# Minibinder design against a YlxR family protein

The target was a YlxR family protein from Leptolyngbyales.

Target sequence: MKPNLRCCVSCRKIADKEDFWRIVRVYSTRTVQLDHGMGRSAYLCPTAACLQAAQKKNRLARALRVTVPETLYQVLWQRLAEDSASPRTPDPDATFPSSQASPPVQGLG

Starting binder: SESELEEYLAELVSLIRQGDPEGFDDVLYEVASRFLRQGKEAKKEFKSFRSSVVELVKERYSPNTQEMMEIVDDVFEKYEEAFEELEEENQ

Predicted complex (target, then binder):
Amino acid sequence: MKPNLRCCVSCRKIADKEDFWRIVRVYSTRTVQLDHGMGRSAYLCPTAACLQAAQKKNRLARALRVTVPETLYQVLWQRLAEDSASPRTPDPDATFPSSQASPPVQGLG
Amino acid sequence: SESELEEYLAELVSLIRQGDPEGFDDVLYEVASRFLRQGKEAKKEFKSFRSSVVELVKERYSPNTQEMMEIVDDVFEKYEEAFEELEEENQ
């Protein structure tokens, strides 16, 4: 039982739980918090696309069966901003041009 | 496989007896994720799995029974929704 698979509420990606943010509605108080607690949980990819989709479609509220406060979303957006402030974007002047290579390799999901 | 499923069910029984809702939650998510990864054809087996787990929890008295039933409802509701989305995408 080593793998700890979970599924993103927005894109349905299956990966280890450490790859996701965890949002919890605590059983005893029905309050929503991040990361810790015993309760009904939802897992979300830490990406802008999945967070935006969850916000727009109320996916966290449906998964947790509770209204999710906007402040929780603002905390998650802040996390993304702090992560992207880490530098290391390796693309000085990308040089590619060939978006017309064979079939579109962008399997956008 | 059927052998893997039997092992997971036995582990769930052990976790119920120990009163370990965190471990129970982890195993349920793992198995549900494995069913979903198999694709929409696994939906029937996934529903059968839910029935088996519900029986396991109900057969045993535990101070954690209510919490474990809530975990069952949580996990299975989310993954059934995910299965429905798979069926819609593959039409």

All structures and binding effects described here, however plausible, were computed rather than measured.

## E70→Q

E70→Q, in binder helix 4, reduced predicted binding. The glutamate had only grazed target Y27, and the glutamine made no lasting contact. The binder adopted a different pose, which so small a contact change did not explain.

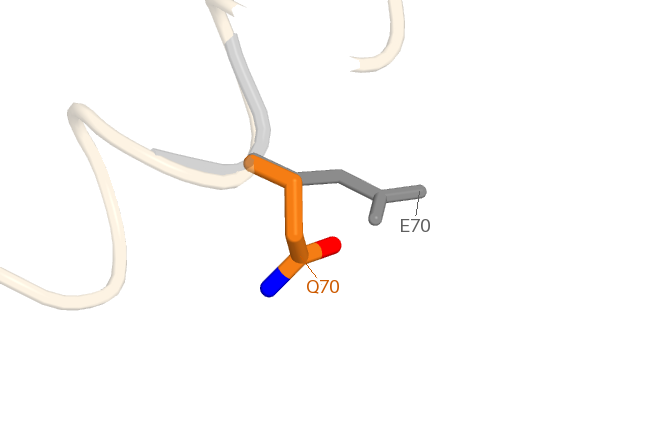
E70→Q with the old binder laid onto the new pose, old side chain gray and new orange; target residues, blue elsewhere, are too distant to appear. Throughout, dashed lines are the polar contacts of just the one model drawn; the discussion ignores those that don't recur across predictions.

## Y8→N/E22→Q/E77→K

The variant Y8→N/E22→Q/E77→K ranked lower than the starting binder. In an altered pose, position 8 in helix 1 left target M1, while position 22 in helix 2 moved from the edge of target M38 onto target K57. In helix 4, E77→K removed salt bridges to target R40 and R65. A positive charge probably suited those arginines poorly, although its effect was not isolated.

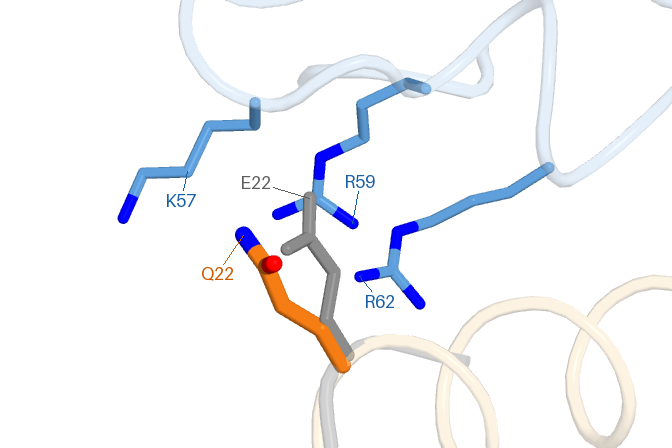
E22→Q with target K57, R59 and R62, the old binder laid onto the new pose.

## A82→F

A82→F, in helix 4, greatly improved predicted binding. Alanine had reached only target R12, whereas phenylalanine also lay against target C7 and V9, probably covering a nonpolar patch that a methyl group left exposed. Binder L36 gained contact with target C7 and binder E89 paired with target R12, while binder Y8 left target M1. This variant became the parent sequence.

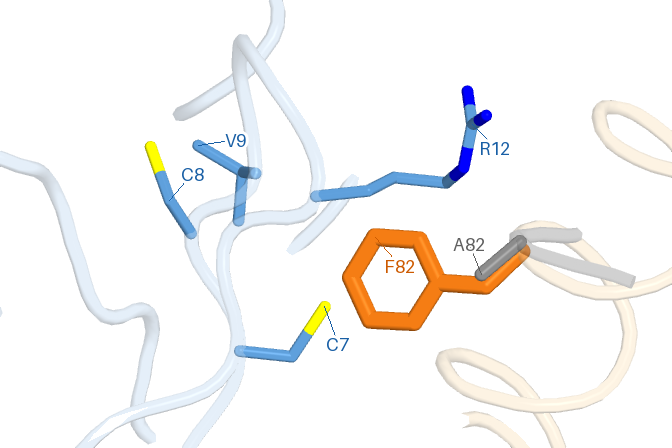
A82→F with target C7, C8, V9 and R12.

## R34→Q/E77→M/E89→I

R34→Q/E77→M/E89→I ranked far below the parent sequence, and the binder could not be placed reliably. R34 in helix 2 had merely brushed target L5, but in helix 4, E77 had paired with target R40 and R65, and E89 with target R12. Removing acids from this basic surface was a plausible cause.

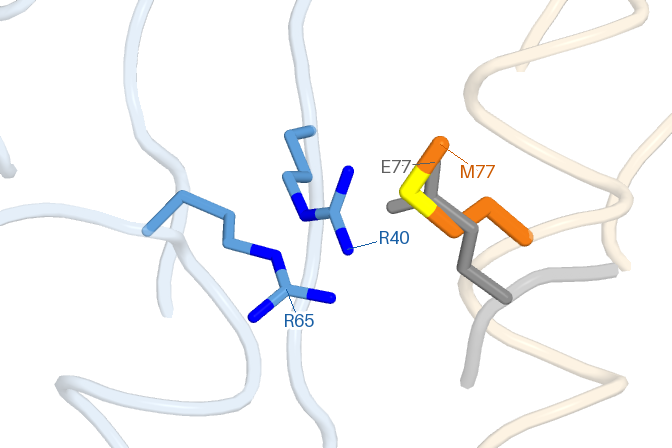
E77→M with target R40 and R65, the variant laid onto the earlier pose.

## E30→L/Y79→W/E85→I

E30→L/Y79→W/E85→I was predicted to destabilize the complex strongly. E30 in helix 2 had rested against target P3 and L5 and hydrogen-bonded to the backbone of target N4 and L5. In a shifted pose, leucine met target K2, with a backbone hydrogen bond to target N4. In helix 4, Y79→W lost packing and a backbone hydrogen bond at target C7, and E85→I traded salt bridges to target R12, R59 and R62 for simple contact with that R12. Each mutation removed polar interactions, so any could have contributed.

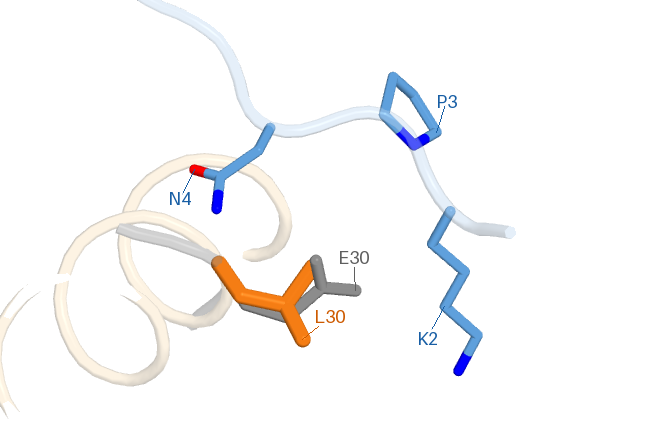
E30→L with target K2, P3 and N4, the old binder laid onto the new pose.

## R37→H/D74→S/E85→D

Predicted binding fell sharply with R37→H/D74→S/E85→D. Histidine in helix 2 preserved the contact with target I14, although neighboring binder L36 lost it. In helix 4, serine gave up D74's salt bridge and most of its packing with target R40. D85 paired with target R59 but no longer with target R12 or R62, suggesting that an acid's reach might matter alongside its charge.

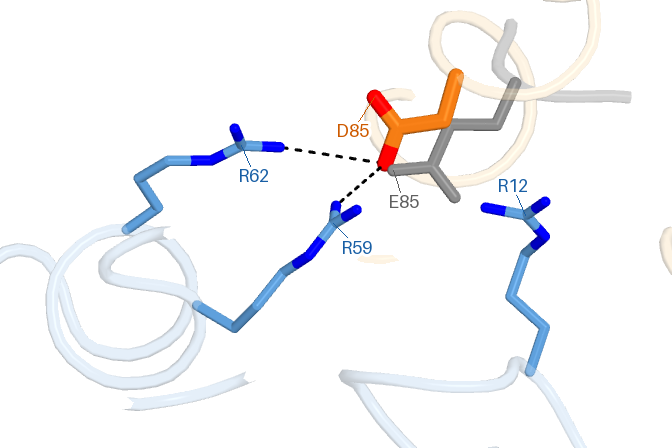
E85→D with target R12, R59 and R62.

## S33→A/S52→D/E70→Q

S33→A/S52→D/E70→Q ranked lower than the parent sequence. Position 33 in helix 2 stayed against target L5, and position 52 in helix 3 had no persistent target contact before or after. Q70 stayed on target Y27 but lost E70's salt bridge to target R25, while binder D74 gained a hydrogen bond to target Y27. These changes pointed to no clear cause.

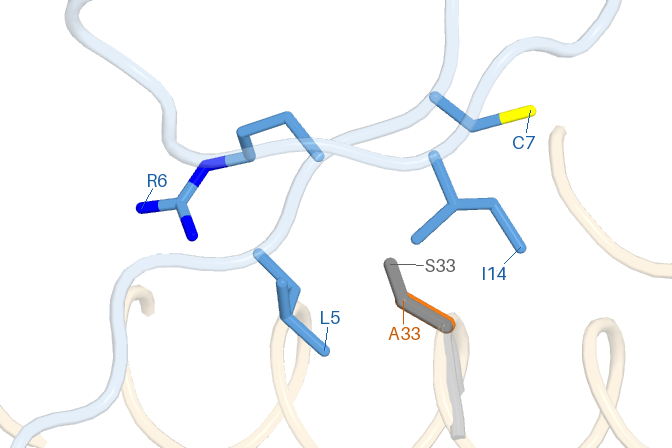
S33→A with target L5, R6, C7 and I14.

## E70→Q alongside F82

Alone in the F82 parent sequence, E70→Q left predicted binding essentially unchanged. The salt bridge to target R25 again disappeared, as did binder Y29's hydrogen bond to target S41 and binder K78's contact with target A63. New contacts between binder D74 and target Y27 may have compensated. The preceding decline therefore probably involved S33→A or S52→D.

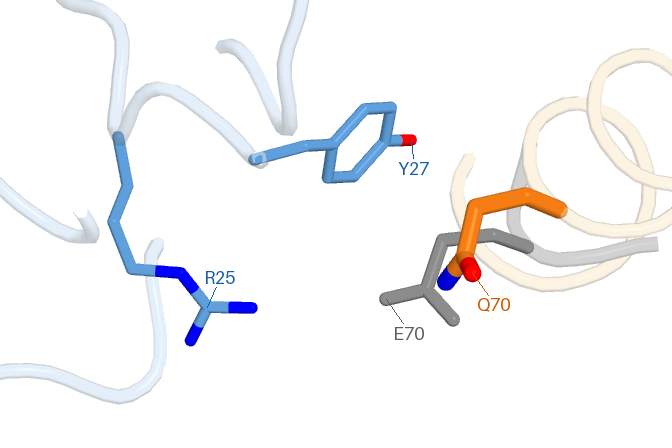
E70→Q with target R25 and Y27.

## E30→F

E30→F greatly reduced predicted binding. Phenylalanine still lay against target P3 and L5, but its ring could not replace glutamate's hydrogen bonds to the backbone of target N4 and L5. Binder Y79 also lost its hydrogen bond to target C7. This single mutation suggested that packing alone was insufficient at position 30.

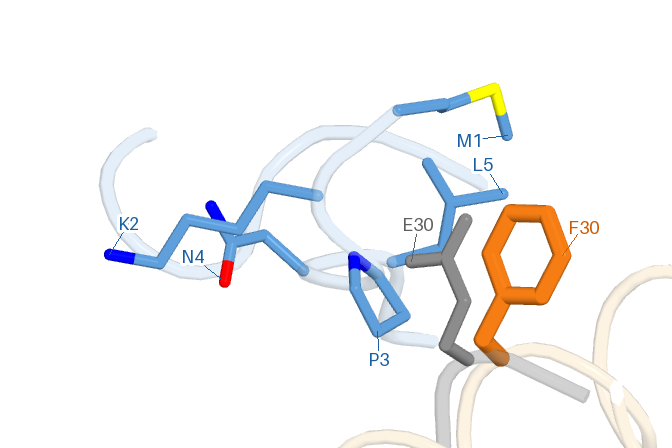
E30→F with target M1, K2, P3, N4 and L5.

## E30→K/R37→N/E85→A

E30→K/R37→N/E85→A ranked far lower and yielded no dependable binding geometry. It replaced the acceptor facing the target's N-terminal backbone with a donor, shortened the side chain on target I14, and removed the acid facing target R12, R59 and R62. The result fitted a need for E30 and E85 without separating their roles.

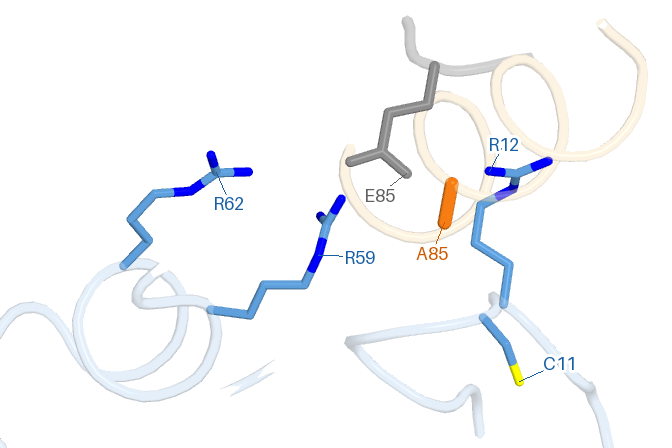
E85→A with target C11, R12, R59 and R62, the variant laid onto the earlier pose.

## E11→M/E67→M/K78→I

E11→M/E67→M/K78→I was predicted to stabilize the complex. In helix 1, M11 just reached target M1, where glutamate had made no regular contact. In helix 4, position 67 went from skimming target M38 to resting on target Y27. K78 had contacted target A63 and hydrogen-bonded to the backbone of target S41, but held its positive charge near target R40; isoleucine packed against that arginine instead. Binder S33 also gained a hydrogen bond to the backbone of target L5. Relieved repulsion and added nonpolar contact were both plausible reasons, and all three mutations entered the parent sequence.

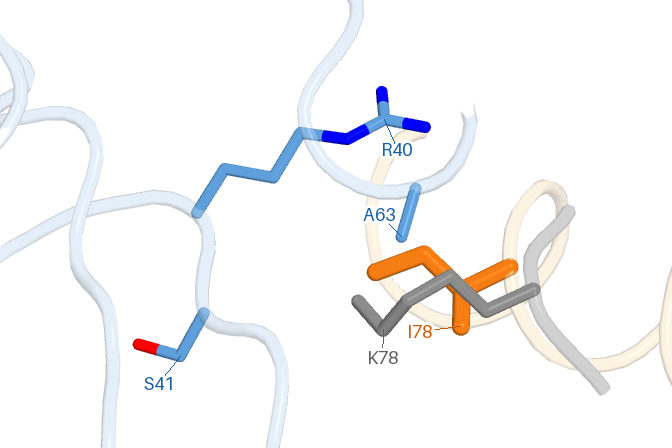
K78→I with target R40, S41 and A63.

## D25→F/E77→D/F82→M

D25→F/E77→D/F82→M ranked about level with the new parent sequence and was not kept. F25 in helix 2 made less contact with target M38 than aspartate had, and the shorter D77 lost the salt bridges to target R40 and R65. M82 lost target C8 but still covered target C7, V9 and R12, suggesting that another large nonpolar residue could serve there. New contacts with target M1, M38 and G39 may have offset the losses.

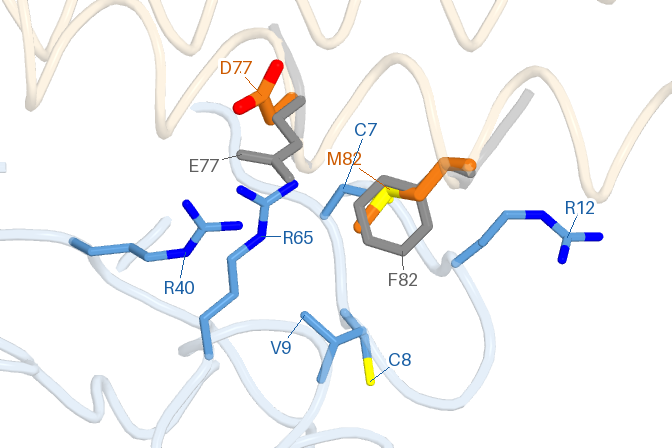
F82→M and E77→D with target C7, C8, V9, R12, R40 and R65.

## I71→W/F82→V/E85→W

With I71→W/F82→V/E85→W, predicted binding was greatly reduced. W71 in helix 4 retained contact with target Y27 and M38. Valine, however, withdrew from the patch F82 had covered and scarcely reached target C7. W85 lay against target R59 and R62 without glutamate's salt bridges to target R12 and R59. Lost bulk at 82 and lost charge at 85 were both likely contributors.

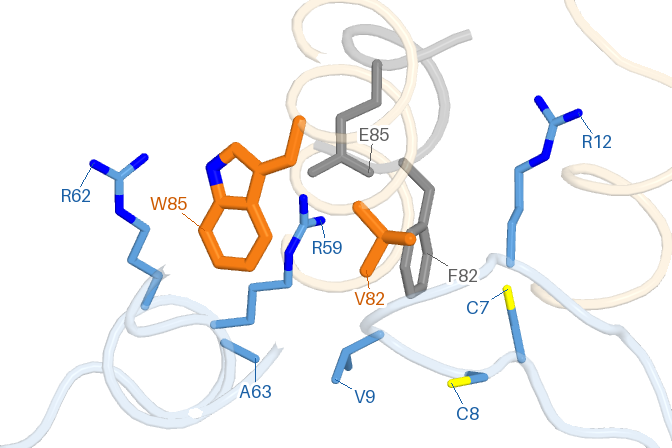
F82→V and E85→W with target C7, C8, V9, R12, R59, R62 and A63.

## E70→Q alongside M11, M67, I78 and F82

In this parent sequence, E70→Q made no appreciable difference to predicted binding. E70 had now paired with target R30; glutamine lost that salt bridge but stayed against target Y27. The charge appeared dispensable here, though E70 was retained.

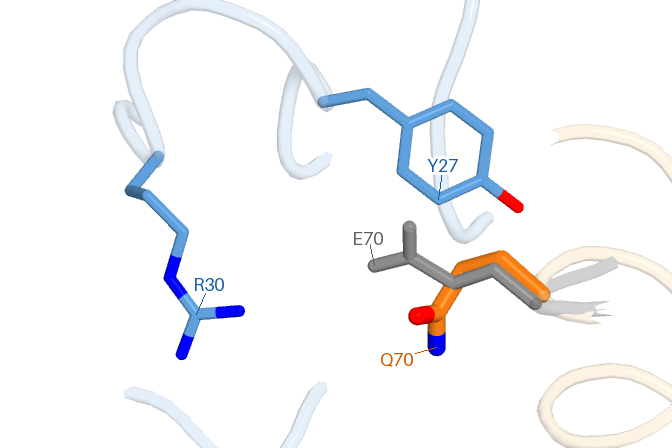
E70→Q with target Y27 and R30.

## E70→Y

E70→Y ranked far lower, with no trustworthy placement of the binder. Since glutamine had been tolerated, losing the salt bridge to target R30 was an unlikely explanation. The aromatic ring may have been too bulky beside target Y27, but no contacts were available to confirm this.

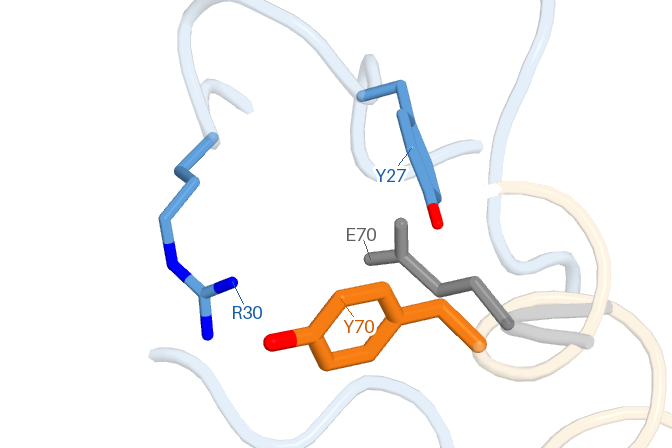
E70→Y with target Y27 and R30.

## Y29→E/E70→Q/L86→E

Strong destabilization was predicted for Y29→E/E70→Q/L86→E. Y29 in helix 2 had lain against target R6 and Y43 and hydrogen-bonded to the backbone of target S41. Glutamate kept only target R6, adding a salt bridge to it. In helix 4, E86 lost most of leucine's contact with target R12, and binder D25 and I71 left target M38. As E70→Q alone had been neutral here, the other mutations probably sacrificed packing that extra negative charge could not replace.

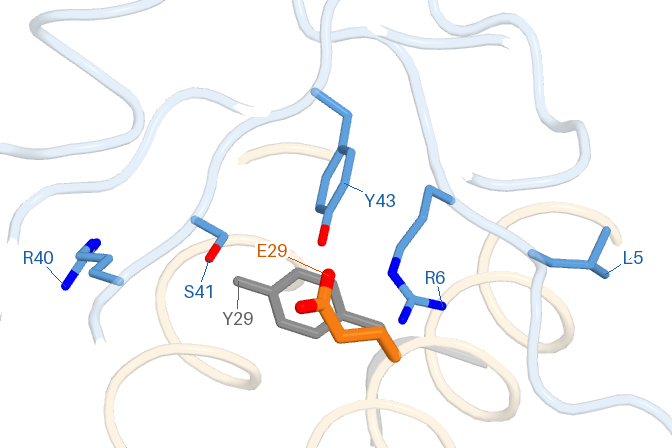
Y29→E with target L5, R6, R40, S41 and Y43.

## D26→L

Predicted binding was about unchanged by D26→L in helix 2. Leucine lost aspartate's salt bridges to target R6 and K17, but stayed against target P3 and made a backbone hydrogen bond with target R6. Those salt bridges apparently offered little net benefit. The mutation was not carried forward.

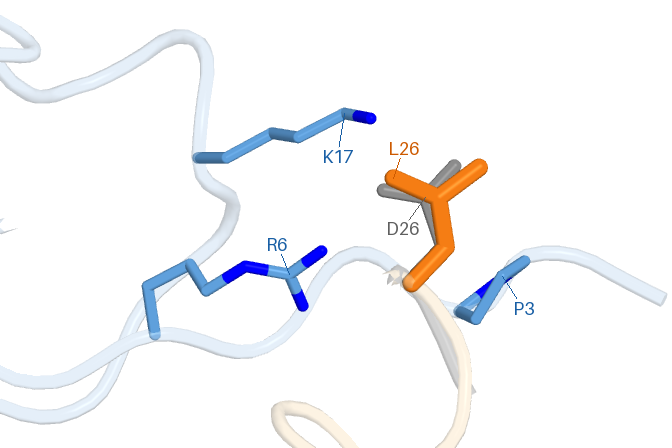
D26→L with target P3, R6 and K17.

## E11→M/E67→M/K78→I/A82→F

The best design carried E11→M/E67→M/K78→I/A82→F. It ranked far above the starting binder, with a confidently predicted interface.

Final binder: SESELEEYLAMLVSLIRQGDPEGFDDVLYEVASRFLRQGKEAKKEFKSFRSSVVELVKERYSPNTQMMMEIVDDVFEIYEEFFEELEEENQ

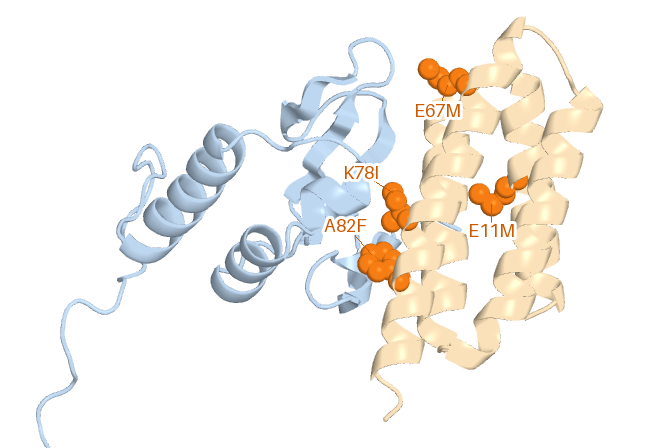
The final complex, with the target pale blue, the binder pale orange and side chains that differ from the start as orange spheres.

## What the predictions favored

Binder helices 2 and 4 carried most of the interface. The clearest preferences, supported by single mutations, were a large nonpolar residue at 82 over target C7, V9 and R12, and glutamate at 30 to accept hydrogen bonds from the target's N-terminal backbone.

Less certainly, combined mutations favored an uncharged, nonpolar residue at 78 beside target R40 and methionine at 67 against target Y27. They also favored keeping binder Y29, Y79 and L86 for packing, and binder D74 and E85 as partners for target arginines.

The predictions disfavored nonpolar or basic residues at 30, small residues at 82, tyrosine at 70 and, tentatively, positive charge near target R40. Although the target surface was basic, not every acid was needed: salt bridges from positions 26, 70 and 77 were each lost in some variant with little change in predicted binding.